Biochemist: The target is 8-oxo-dGTP diphosphatase from Pseudomonadota, an enzyme that clears an oxidized nucleotide.

Target sequence: MTLKLVVACILKDTQGRVLITQRPAGKFMEGFWEFPGGKIESGETPEKALMREIKEELGITLQEKDLIPYSFISYRYEEFHALIPVYFTTTWEGEVQGLELQQFCWITLDEISQFPMLPANQILVTRLIQDESFFLKN

Starting minibinder, our first reference: MKVTIKGKEYEVESVKDLEEIMKKYGFNEKAIEAAESFVENAKEEYSKEEILEVMLLMIVFYVLMPPEQKEKFLKHLEEALDEIIEIVKSR

This is the structural model for those sequences.
Amino acid sequence: MTLKLVVACILKDTQGRVLITQRPAGKFMEGFWEFPGGKIESGETPEKALMREIKEELGITLQEKDLIPYSFISYRYEEFHALIPVYFTTTWEGEVQGLELQQFCWITLDEISQFPMLPANQILVTRLIQDESFFLKN
Amino acid sequence: MKVTIKGKEYEVESVKDLEEIMKKYGFNEKAIEAAESFVENAKEEYSKEEILEVMLLMIVFYVLMPPEQKEKFLKHLEEALDEIIEIVKSR
């Protein structure tokens, strides 16, 4: 069983929506949706990995000072076990773009049930919904 | 391996090093015992380096997160560690 360290981010806009992206054709579980992020590379901090992945995928710039450690997800897939440190932020520079040809959507938490989310990300959705006071206050 | 926490650098090569960091940042004996149990069980499946890396990630995340989120995070962390241990034991 391989452990994979994957970082993810909850990006919340001024309207209280969060950003989700769709996995492109040819990728593991293509067509499913996820919170943006990616694998943490050897020698890389989670914050650096997130900043790098978000810039590559979405074209926006995150700063470490604006990243709030929020949650930690553990999920067993058939071939690997994902461990996912999750950050929350409302602050970034630039406009979101689908730079890796992925679709993206700004949605409210009550709209998320309309999207087929990756299993690990479904755990995060459940936690966000149960933690509504944190989400509304930040 | 090296880690920086709040501007201070640590070298971690063993569970003992992890426990010293945990004590420094206020983890209680129960949390330290849970970490020891995780390491003892997970080494049947994962390398020492993988285990230490995961534990350091969790410790750093706890130390850096807002105070009001820490208790909830510890619960989620405990659930994650228990899940990994169960996978190792069940094969």

What is the site like?

Structural biologist: Target strands supply L3, L5, P69, F72, L83 and P85, and nearby helices add P46, E47, R127 and F134. Every structure here is computed, and every binding outcome is inferred from those structures rather than measured.

Biochemist: We begin with binder mutations Y to W at position 46, M to Y at 58, P to Y at 66 and H to Y at 76. What happens?

Structural biologist: Predicted binding is much weaker. These residues originally meet target L3, F72, I68 and R127, respectively, but the variant has no reliable placement. Extra bulk may crowd the interface.

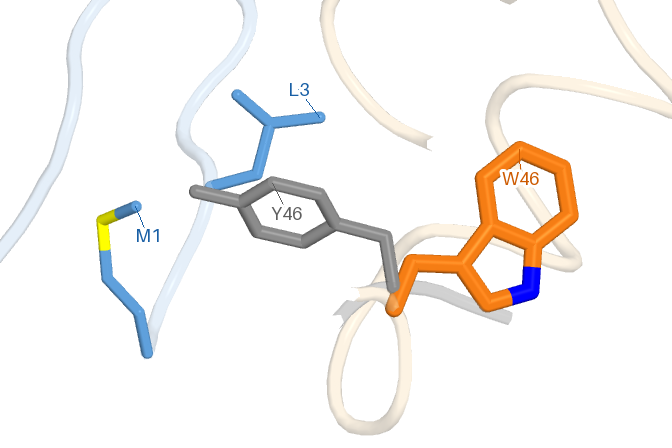
Y to W at position 46 near target M1 and L3, with old side chains gray, new ones orange and target residues blue. Here and below, any dashes link polar atoms that lie close in one sampled model; the text counts only contacts that most of the models share.

Biochemist: What about F to R at position 61 and Q to R at 69?

Structural biologist: That is expected to be a far weaker binder, with no dependable pose. Binder F61, on helix 3, normally lies against target P69, S71, P85, V86 and Y87, while binder Q69 meets target F134. Such largely nonpolar surroundings probably suit charges poorly.

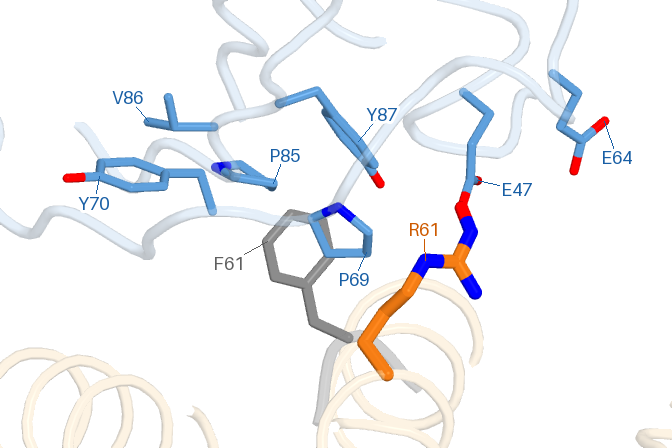
F to R at position 61 near target P69, P85 and Y87.

Biochemist: And E to I at position 50 with I to L at 87?

Structural biologist: The pair is predicted to bind more tightly and becomes the reference. On binder helix 3, I50 grazes target L3, where glutamate had no lasting contact. On helix 4, L87 keeps target R76 and H81 but loses M1. These small changes don't clearly explain the gain.

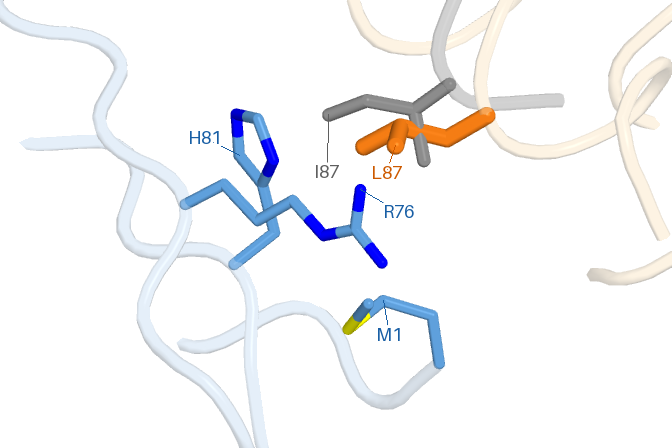
I to L at position 87 near target M1, R76 and H81.

Biochemist: H to D at position 76, alone?

Structural biologist: Predicted binding is about the same, so the reference stays. Histidine hydrogen-bonds to target R127, whereas aspartate only brushes it and F72. The pose shifts, moving backbone hydrogen bonds made by binder E45 and Y46 from target M1 to L3 and L5.

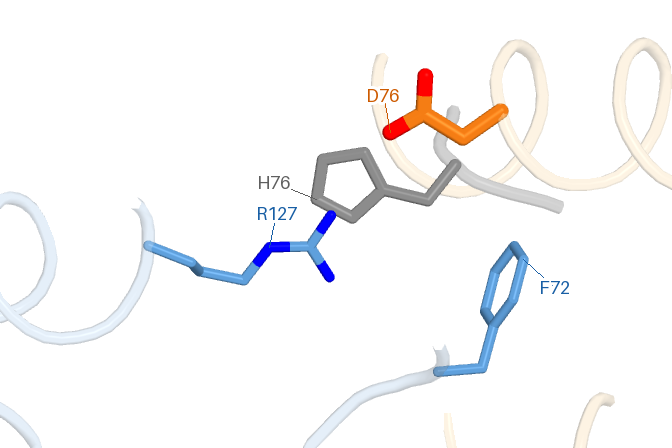
H to D at position 76 near target F72 and R127.

Biochemist: Next are Y to R at position 46, E to Y at 68, K to L at 72 and F to Q at 73.

Structural biologist: The set is computed to be unfavorable. Binder R46 loses the loop tyrosine's hold on target M1 and L3, L72 gives up a salt bridge with target D131, and Q73 leaves target F72. New hydrogen bonds, from binder Y68 to target N138 and binder Q73 to target S71, apparently don't compensate.

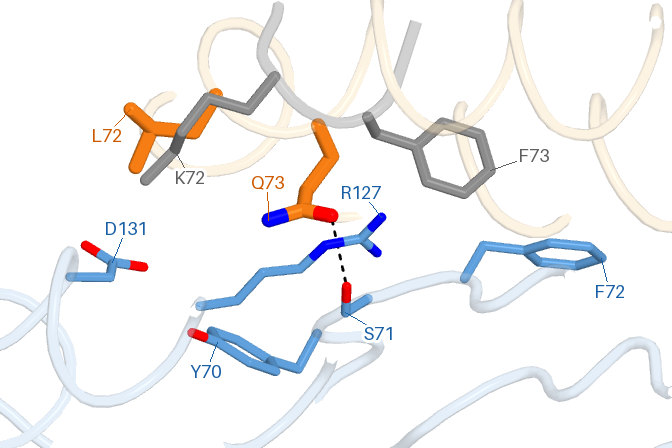
F to Q at position 73 and K to L at 72 near target S71, F72 and D131.

Biochemist: How about Y to T at position 46, L to A at 57, F to D at 61 and M to F at 65?

Structural biologist: Predicted binding is far weaker, and the placement is uncertain. The original residues cover target L3, P46, P69 and P85. Putting a carboxylate where the binder's F61 ring sat is a plausible cause, though it isn't isolated.

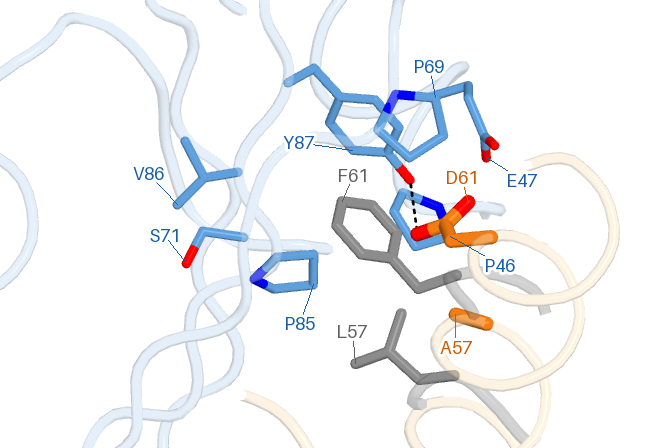
F to D at position 61 and L to A at 57 near target P46, P69 and P85.

Biochemist: E to Y at position 45 and E to K at 68?

Structural biologist: This variant is predicted to bind much more weakly. Binder position 45 loses its hydrogen bond to the target's M1 backbone. Binder K68 sits near target K137, and binder R91 approaches target R76, so repulsion may contribute.

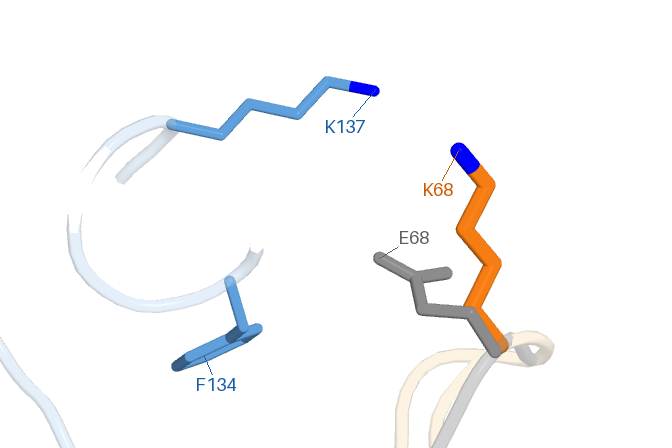
E to K at position 68 near target F134 and K137.

Biochemist: Now E to I at position 53, M to L at 58, F to Y at 61 and H to Y at 76.

Structural biologist: Together they are computed to be strongly unfavorable, leaving no trustworthy pose. In the reference, these residues touch target L5, F72, P85 and R127, among others. Even an added hydroxyl at binder position 61 may fit badly, but any of the mutations could be responsible.

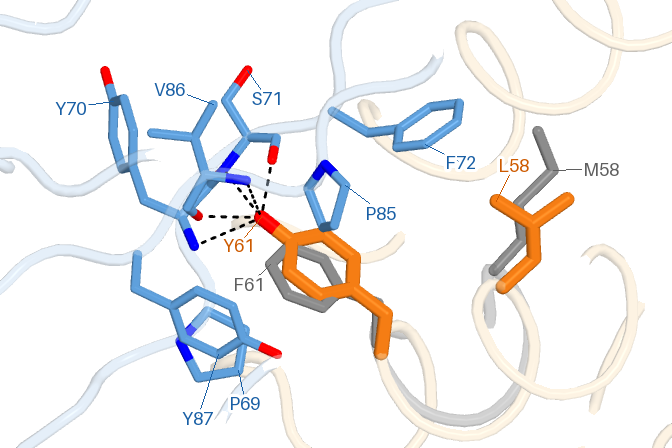
F to Y at position 61 and M to L at 58 near target P69, F72 and P85.

Biochemist: What do P to M at position 66 and E to N at 68 do?

Structural biologist: They make predicted binding much weaker, with the pose unresolved. Binder P66 rests on target I68, while binder E68 only skims target F134. Proline's rigidity may shape the loop leading into helix 4.

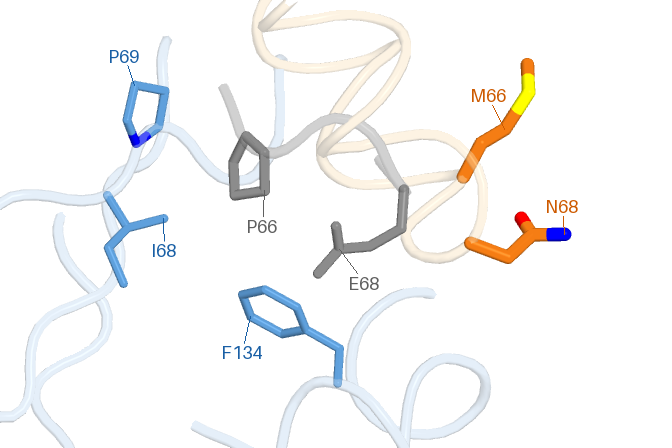
P to M at position 66 and E to N at 68, laid onto the earlier pose near target I68, P69 and F134.

Biochemist: Then E to V at position 45, Y to F at 46, Q to N at 69 and F to L at 73?

Structural biologist: Predicted binding is essentially unchanged, and the reference stands. Hydrogen bonds to target M1 and D131 disappear, though binder F46 still covers target L3. Binder L73 moves to target S71. Possibly offsetting the losses, binder F61 and L77 reach target F72, and binder E79 pairs with target R127.

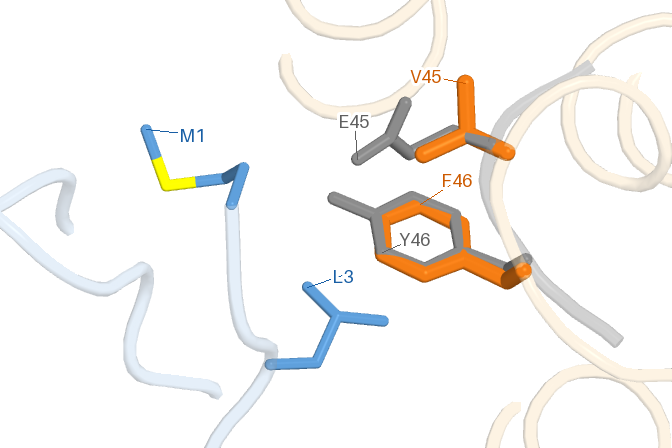
Y to F at position 46 and E to V at 45 near target M1 and L3.

Biochemist: And L to K at position 64, Q to L at 69, H to D at 76 and V to A at 88?

Structural biologist: This is expected to be a stronger binder, and it is the new reference. Binder K64, formerly a leucine with only glancing contacts, forms salt bridges with target E47 and E64. Binder L69 loses the hydrogen bond to target D131 but lays a nonpolar side chain against Y70 and F134. Binder D76 now pairs with target R127, and binder A88 has no stable contact. Aspartate alone made no difference earlier, so the gain probably involves the other mutations.

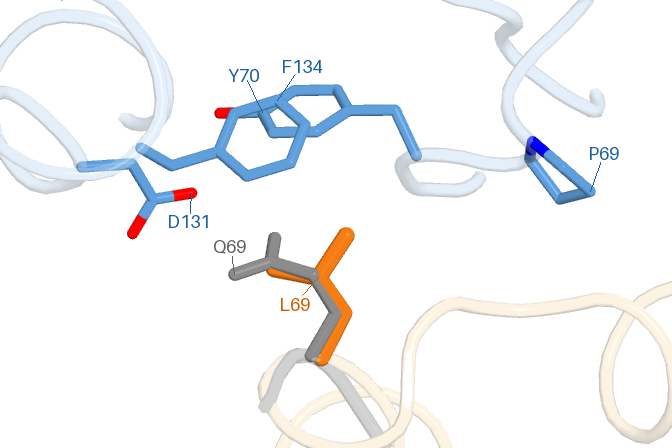
Q to L at position 69 near target Y70, D131 and F134.

Biochemist: From there, K to I at position 64 and E to P at 68?

Structural biologist: Predicted binding is far weaker, with no credible pose. Isoleucine cannot replace lysine's salt bridges to the target glutamates, and proline may distort the start of binder helix 4.

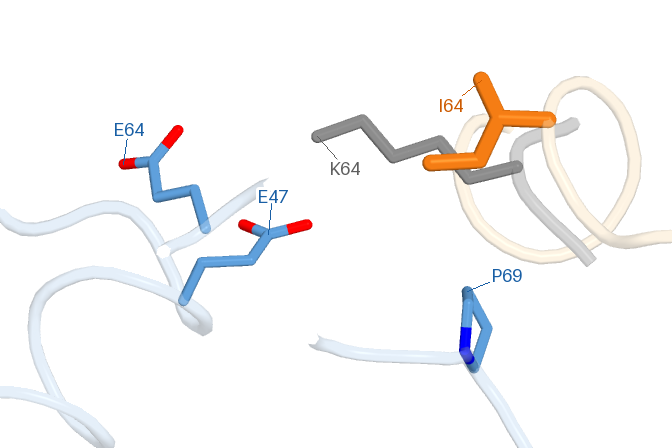
K to I at position 64 near target E47, E64 and P69.

Biochemist: What of Y to M at position 46, E to L at 53, F to L at 73 and E to R at 83?

Structural biologist: The combination is predicted to bind more weakly. Binder M46 keeps target L3 but loses M1, and binder L73 trades target F72 for P69, Y70 and S71. Binder L53 adds contact with target I40, but binder R83 brings positive charge near target R76, which may outweigh that.

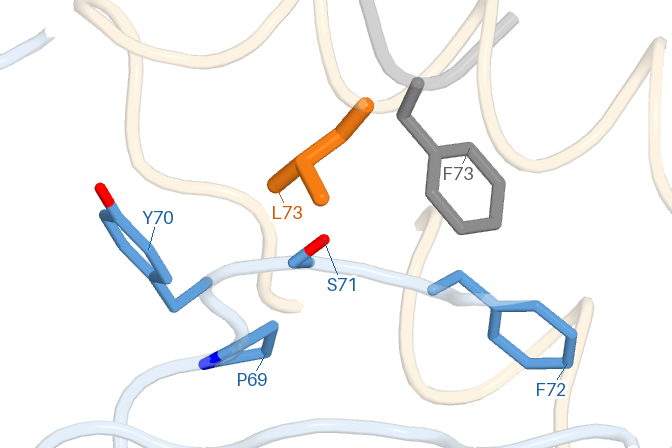
F to L at position 73 near target P69, Y70, S71 and F72.

Biochemist: F to K at position 61, K to Y at 64, M to L at 65 and I to N at 84?

Structural biologist: That is expected to be a much weaker binder, without a reliable placement. It removes the binder's central ring and neighboring positive charge, and puts a polar residue where binder I84 met target H81 and L83. Their separate effects are unknown.

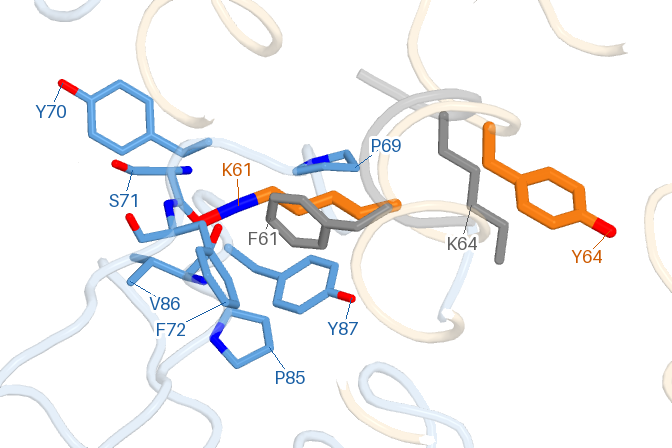
F to K at position 61 and K to Y at 64 near target P69, P85 and Y87.

Biochemist: L to A at position 57, by itself?

Structural biologist: Predicted binding is stronger, making this the reference. Leucine touched target P46 and P85, while alanine touches L5 and P46. Binder M58 takes over target P85, and binder E53 leaves target L5 to hydrogen-bond with S42. The smaller side chain may let helix 3 settle better. Its earlier appearance in a much weaker predicted binder therefore probably reflects the accompanying mutations.

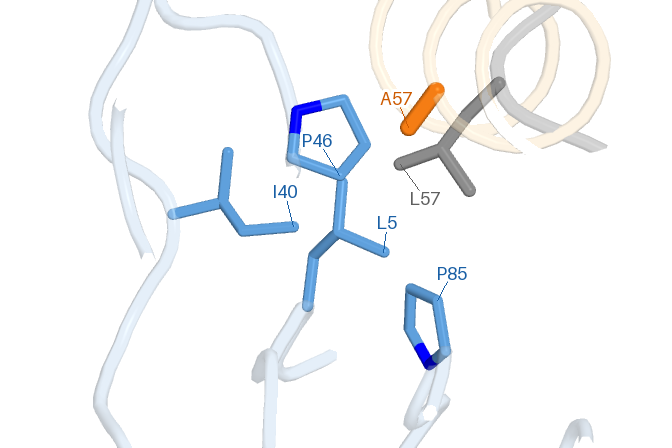
L to A at position 57 near target L5, P46 and P85.

Biochemist: And E to D at position 53 with D to N at 76?

Structural biologist: Those are computed to be strongly unfavorable. Binder D53 keeps target S42 and adds a hydrogen bond to the G43 backbone, while neutral binder N76 loses the salt bridge to target R127. That loss may matter, but histidine and aspartate performed alike earlier, so the contacts don't fully explain the drop.

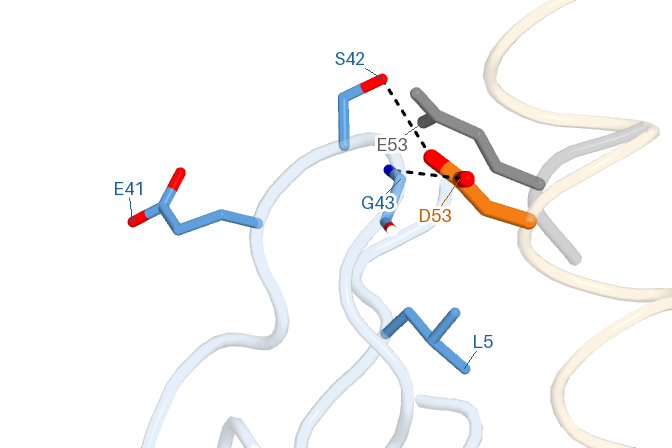
E to D at position 53 near target S42 and G43.

Biochemist: Which design comes out best?

Structural biologist: The reference carrying binder I50, A57, K64, L69, D76, L87 and A88. It is predicted to bind far more tightly than the start, with a confidently modelled interface.

Final sequence: MKVTIKGKEYEVESVKDLEEIMKKYGFNEKAIEAAESFVENAKEEYSKEIILEVMLAMIVFYVKMPPELKEKFLKDLEEALDEIIELAKSR

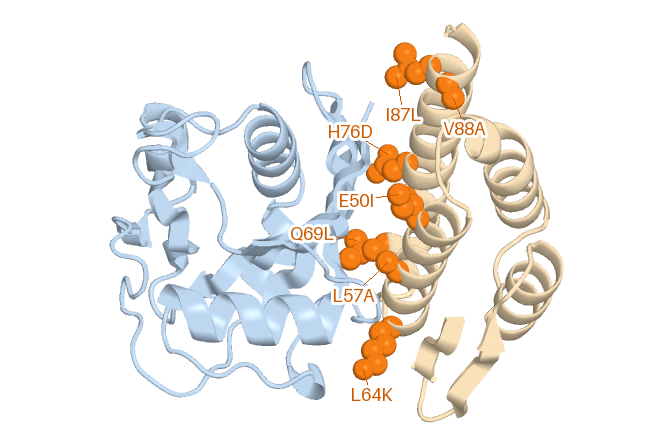
The final complex, with the target pale blue, the binder pale orange and side chains differing from the start as orange spheres.

Biochemist: So what does this target want?

Structural biologist: The predictions favor a nonpolar center: binder F61 against target P69, P85 and Y87, M58 and F73 against target F72, and a small alanine at 57 beside target L5 and P46. Around it, they favor an aromatic at binder 46 over target L3, proline at 66 against target I68, leucine at 69 by target F134, and nonpolar residues at 84 and 87. At the edges, binder K64 complements the target glutamates, binder D76 pairs with target R127, and binder E53 bonds to target S42.

They disfavor replacing binder F61 or P66, and adding positive charge near target K137 or R76. Those warnings come from combined mutations, so the preference for alanine at 57 is the only gain traced to a single change.